# Designing a minibinder against a YozE SAM-like domain

The target is a YozE SAM-like domain-containing protein, or possibly a single domain of it.

Target sequence: MGYTIGYKEVIKLKKTPALSFYEWLVLFRGVDRPIGDLAQDALRDPDFPKHKNFEEIRDHLQAKHASQEALKTLDDSYVYYKLDELL

The binder is a helical minibinder of 70 residues.

Starting sequence: SKELRDEFKRVVYQIAELLLKLGFSQAEIIELLYEMVKSFKENRHNPEIQKALLKEFKSMRDELIEKLNQ

The site is the target's C-terminal helical stretch, running from about K72 to the loop residue L87. The binder's first helix lies against target D76, V79, Y80, L83 and L87, and its second runs from target D75 to the end of the chain.

All structures and changes in binding described here are predictions, not measurements. Each candidate adds substitutions to the incumbent, the best design so far, and is compared with it. Substitution positions always refer to the binder.

## Candidate 1

Does changing V to F at position 12 and K to I at position 41 reduce the binder's predicted affinity?

Result: Yes, it seems to fall sharply, and the starting design remains the incumbent. There, binder V12 packs against target L83, and binder K41 hydrogen-bonds to the backbone of target L86. F may crowd the first contact, and the side chain of I cannot donate a hydrogen bond. The candidate has no reliable modelled placement, so neither idea can be checked.

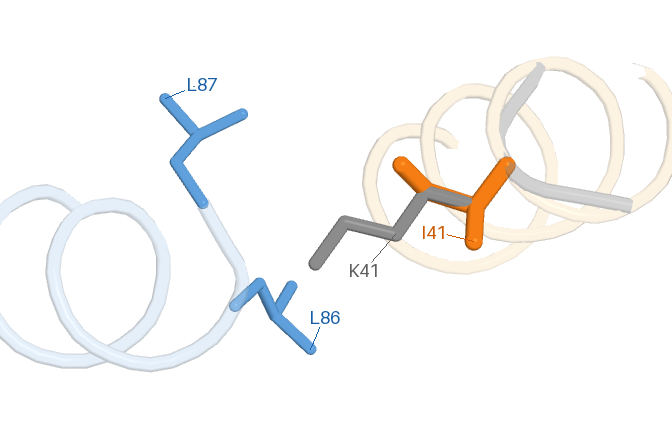
K to I at position 41 near target L86 and L87, with the old side chain gray, the new one orange and target residues blue. These views use one predicted model apiece and draw its polar contacts as dashes; the description keeps to bonds found in a majority of the models.

## Candidate 2

Might a variant with Q to N at position 26, L to Y at position 33 and K to D at position 41 be expected to bind more poorly?

Result: Yes, much poorer binding is expected, and no dependable complex emerges. In the incumbent, binder Q26 hydrogen-bonds to the backbone of target D75 and rests on target Y78 and V79, while binder L33 meets target L83. N has less reach, Y adds a bulky polar ring at a hydrophobic contact, and D reverses the charge near the target's C-terminus. Any of these could contribute.

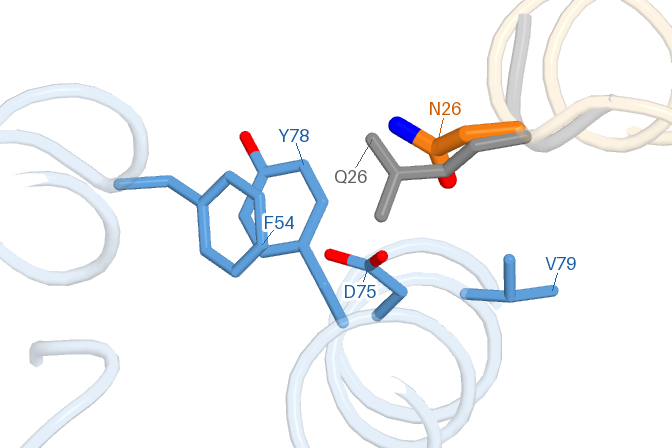
Q to N at position 26, with target F54, D75, Y78 and V79.

## Candidate 3

Is the combination of E to K at position 17, I to S at position 30 and V to I at position 37 deleterious to predicted binding?

Result: Yes, severely so, leaving the binder's placement uncertain. The incumbent's E17 only grazes target Y80, but its I30 packs against target Y78 and K82, and its V37 against target L86 and L87. Small, polar S plausibly gives up useful hydrophobic surface, though its effect is not isolated.

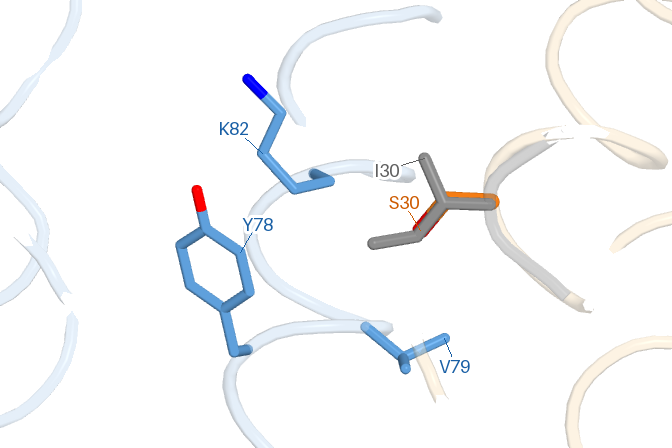
I to S at position 30, with target Y78, V79 and K82.

## Candidate 4

If we change V to L at position 12, Q to R at position 26 and K to M at position 41, do we lose predicted affinity?

Result: Yes, it falls steeply, with no trustworthy binding arrangement. L enlarges the side chain facing target L83, R puts a long, charged group beside target Y78 and V79, and M lacks the amino group that K offers to target L86. Their separate effects are unknown.

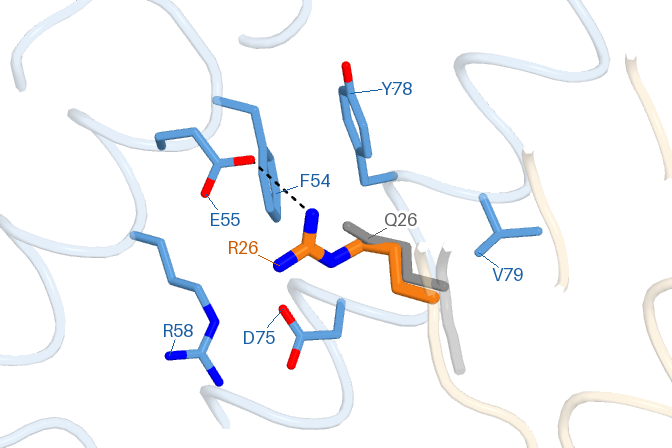
Q to R at position 26, with target residues including D75, Y78 and V79.

## Candidate 5

Does changing Y to G at position 13, E to K at position 17 and I to T at position 29 reduce predicted affinity?

Result: Yes, affinity seems to decrease. Binder Y13 spans target Y80, L83 and L87, whereas G13 makes only a backbone hydrogen bond to Y80. Positions 17 and 29 stay marginal, brushing target Y80 and V79 respectively.

Binder K9 gains a salt bridge with target D84 and binder I30 reaches target V79, but binder L20 loses target Y80. The gains apparently do not repay the lost packing, and the starting design stays.

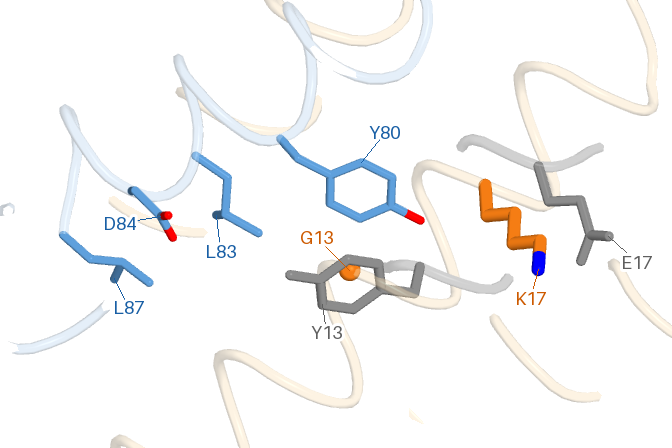
Y to G at position 13 and E to K at position 17, with target Y80, L83, D84 and L87.

## Candidate 6

Might a variant with V to A at position 12 and V to F at position 37 be expected to bind more poorly?

Result: Yes, it should bind far more poorly, and the model cannot place it with confidence. A trims the side chain that meets target L83, while F puts a large ring where V fits against target L86 and L87. Lost packing and crowding are both possible, and this pair alone cannot distinguish them.

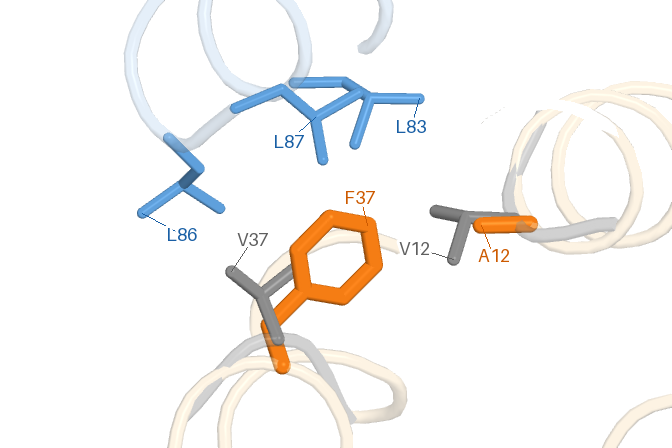
V to F at position 37 and V to A at position 12, with target L83, L86 and L87.

## Candidate 7

Is changing L to H at position 20 together with I to L at position 30 deleterious to predicted binding?

Result: Yes, strongly deleterious, with no convincing bound structure. The incumbent's L20 sits against target D76, V79 and Y80, a largely nonpolar contact that polar H may suit badly. L at position 30 keeps the hydrophobicity of I but branches differently, which could alter the fit against target Y78 and K82.

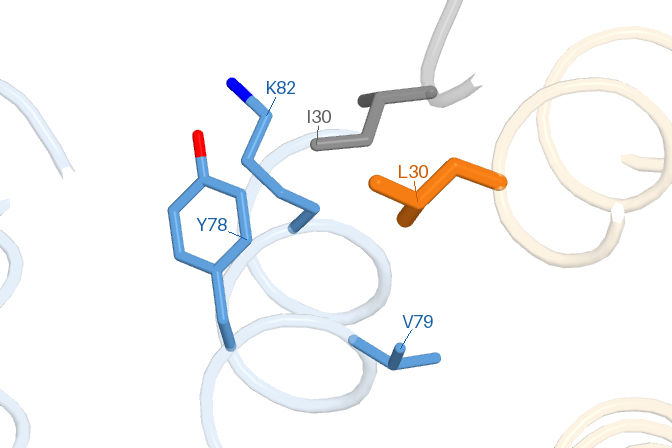
I to L at position 30, with target Y78, V79 and K82.

## Candidate 8

If we change L to I at position 20 and Q to S at position 26, do we lose predicted affinity?

Result: No, we gain it, and this candidate becomes the incumbent. Binder I20 keeps the contacts with target D76, V79 and Y80. Binder S26 gives up the hydrogen bond and packing of Q, only skimming target D75 and V79. Meanwhile, binder I29 and I30 both come to pack against target V79.

A smaller residue at position 26 may let the second helix settle closer, although the credit belongs to the pair.

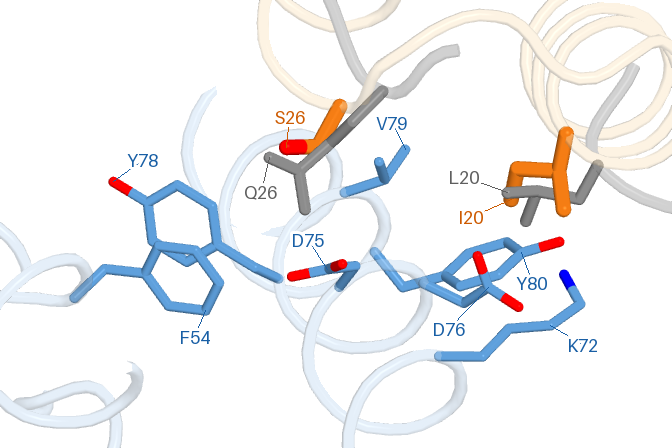
L to I at position 20 and Q to S at position 26, with target residues including D75, D76, V79 and Y80.

## Candidate 9

Does changing I to W at position 20 and L to M at position 33 reduce predicted affinity?

Result: Yes, it seems to drop greatly, and the binder's position becomes unclear. W may be too large for the space that I fills against target D76, V79 and Y80. M replaces the branched side chain touching target L83 with a more flexible one. Both are hydrophobic, suggesting that shape matters too.

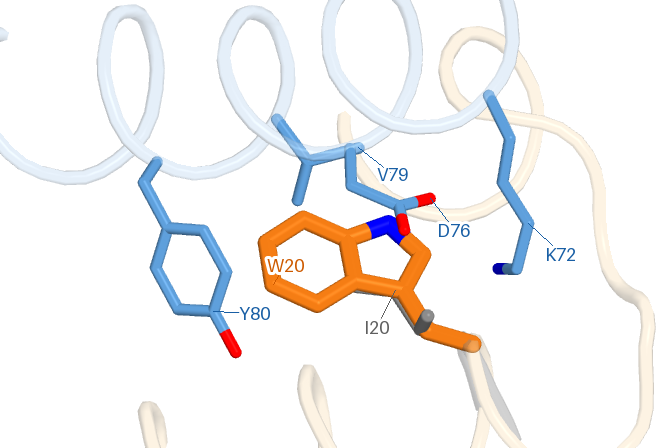
I to W at position 20, with target K72, D76, V79 and Y80.

## Candidate 10

Might a variant with E to P at position 3 and E to K at position 56 be expected to bind more poorly?

Result: No; it should bind better, and both substitutions carry forward. Position 3 is in the binder's opening loop and position 56 in its third helix, and neither has lasting target contact before or after. Binder S26 now packs against target D75, but the contacts do little to explain the gain. P may stiffen the loop, or the reduced negative charge may suit a site containing several acidic residues.

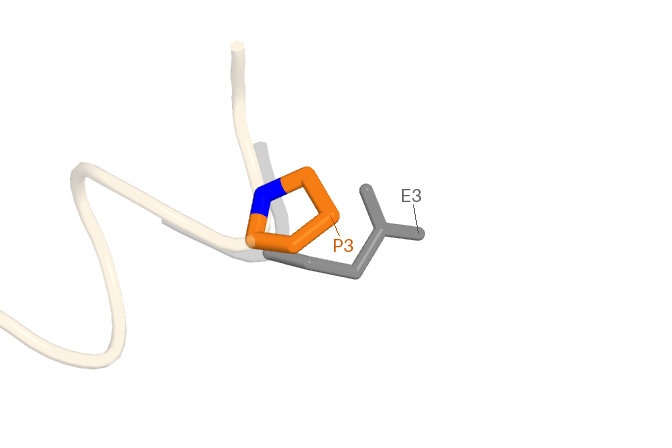
E to P at position 3, with no target residue close enough to be drawn.

## Candidate 11

Is changing A to G at position 16 together with K to Q at position 41 deleterious to predicted binding?

Result: Yes, deleterious, so the incumbent stands. G loses the light touch of A on target V79 and L83, and Q loses the hydrogen bond to the backbone of target L86. Binder V12 moves from target L83 to L87, which binder V37 no longer contacts.

Binder E17 gains packing and a hydrogen bond with target Y80, evidently not enough. G may also weaken the first helix.

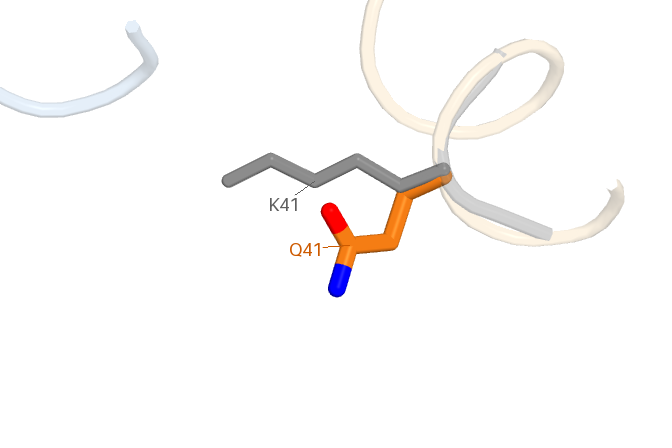
K to Q at position 41, with no target residue near enough to appear.

## Candidate 12

If we change E to Y at position 17 and I to L at position 29, do we lose predicted affinity?

Result: Yes, it falls a long way. Binder Y17 brushes target Y80 just as E does, and binder L29 still packs against target V79. These contacts leave the loss unexplained.

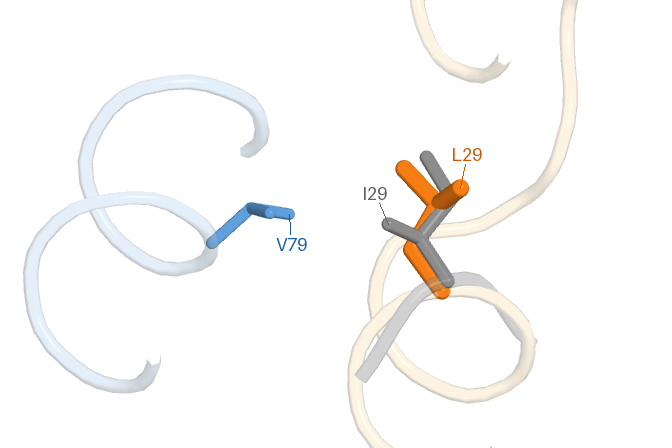
I to L at position 29, with target V79.

## Candidate 13

Does changing E to L at position 17 and S to A at position 26 reduce predicted affinity?

Result: Yes, it seems to decrease greatly. Binder L17 remains marginal at target Y80, and binder A26 keeps the contact with target D75, so the contacts offer no clear cause. As in candidate 12, position 17 becomes more hydrophobic without gaining packing, which may be unfavorable.

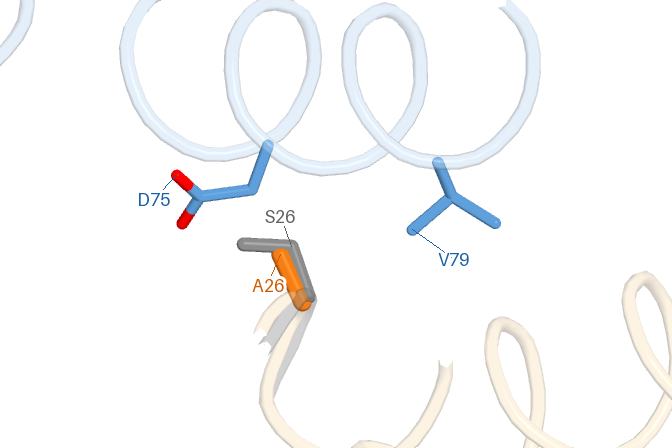
S to A at position 26, with target D75 and V79.

## Candidate 14

Might a variant with I to R at position 20 and I to V at position 30 be expected to bind more poorly?

Result: Yes, far poorer binding is expected, with no settled placement. R could in principle pair with target D76, but it also brings bulk and charge toward target V79 and Y80. V shortens the side chain covering target Y78, V79 and K82. Either could disrupt the packing around V79.

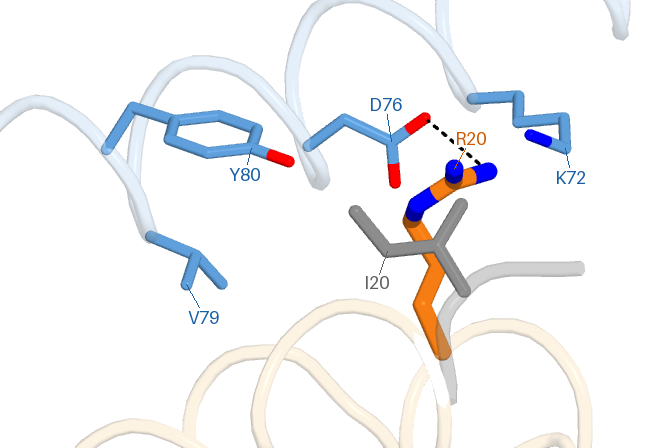
I to R at position 20, with target K72, D76, V79 and Y80.

## Candidate 15

Is the combination of D to P at position 6, V to A at position 12 and Y to K at position 34 deleterious to predicted binding?

Result: No; it is advantageous, and all three substitutions enter the incumbent. Position 6, early in the first helix, stays clear of the target. Binder A12 still meets target L83, and binder K34 packs against target L86 as Y does, presumably through its hydrocarbon stem. Binder V37 loses target L87.

The contacts do not explain the gain, though two substitutions make the binder more positive. Since A is tolerated here, F at position 37 becomes the likelier problem in candidate 6.

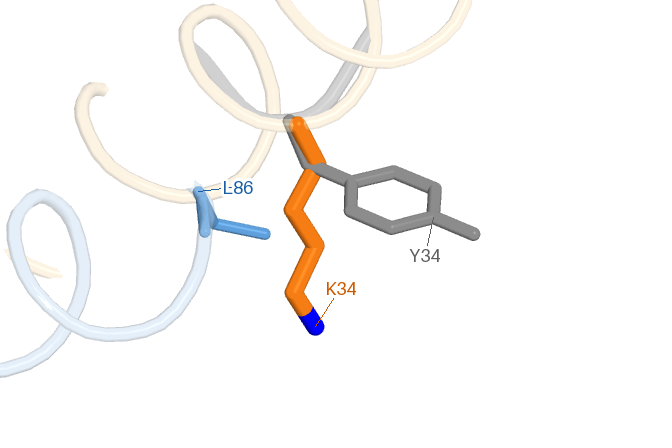
Y to K at position 34, with target L86.

## Candidate 16

If we change F to H at position 8, K to Q at position 58 and S to N at position 59, do we lose predicted affinity?

Result: Yes, it falls. Binder F8 packs against target L87, but the more polar H makes no persistent contact, and binder L4 meets L87 instead. Positions 58 and 59, in the third helix, stay away from the target. Losing the F contact is the most direct explanation, though it is not tested alone.

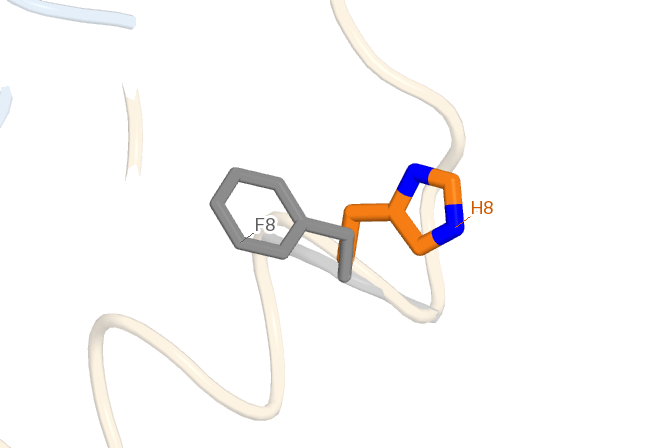
F to H at position 8, with no target residue within drawing range.

## Candidate 17

Does changing F to Y at position 8 and A to G at position 16 reduce predicted affinity?

Result: Yes, it seems to decrease sharply. Y loses the hold of F on target L87, and G loses the light contacts of A with target V79, Y80 and L83. The binder shifts, bringing its L4 and A12 against target L87 and breaking the hydrogen bond from its K41 to target L86. The added hydroxyl, a more flexible helix, or both may be responsible.

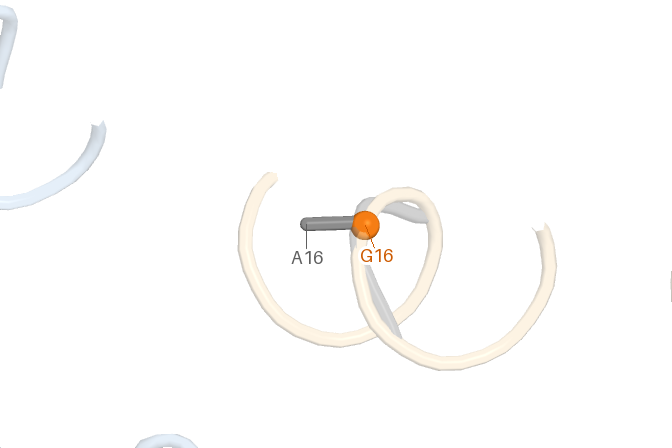
A to G at position 16, with no target residue close enough to be shown.

## Candidate 18

Might a variant with F to W at position 8, E to Q at position 17 and I to N at position 29 be expected to bind more poorly?

Result: Yes, much poorer binding is expected, and the incumbent stays. Binder W8 still meets target L87, binder Q17 grazes target Y80, and binder N29 touches target V79. With the same partners retained, the cause is unclear, although polar N is probably a poorer match for V79 than I.

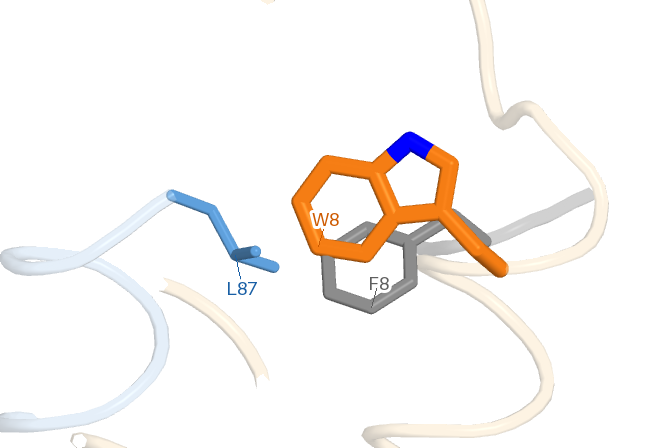
F to W at position 8, with target L87.

## The final design and what the target favors

The best design overall is candidate 15, which is predicted to bind far better than the start and has a confidently modelled interface.

Final sequence: SKPLRPEFKRVAYQIAELLIKLGFSSAEIIELLKEMVKSFKENRHNPEIQKALLKKFKSMRDELIEKLNQ

It carries E to P at position 3, D to P at position 6, V to A at position 12, L to I at position 20, Q to S at position 26, Y to K at position 34 and E to K at position 56.

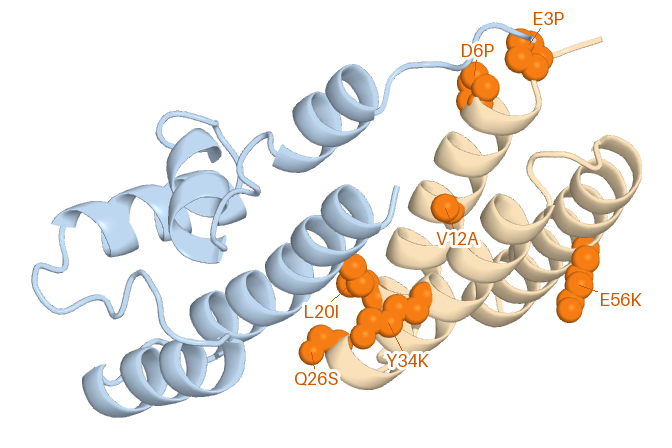
The final complex, with the target pale blue, the binder pale orange and side chains that differ from the start as orange spheres.

The predictions favor two helices closely covering the target's hydrophobic V79, L83, L86 and L87. Substitutions are tested only in groups, so preferences at single positions remain inferences.

Around target V79, the favored binder residues are branched, hydrophobic I at positions 20, 29 and 30, with small S at position 26 beside target D75. Target L83 is met by binder L33 and a small residue at position 12, either A or V. Binder Y13 spans target Y80, L83 and L87 and, in the final design, hydrogen-bonds to target D84. Binder F8 and K9 cover target L87, while binder K34 and V37 pack against target L86 and binder K41 hydrogen-bonds to its backbone.

The predictions argue against G at positions 13 and 16, large aromatic rings at positions 12, 20, 33 and 37, and polar residues at positions 20, 29 and 30. They also favor keeping F8, E17 and K41 in the binder, since every candidate that replaces one of them is predicted to bind more poorly.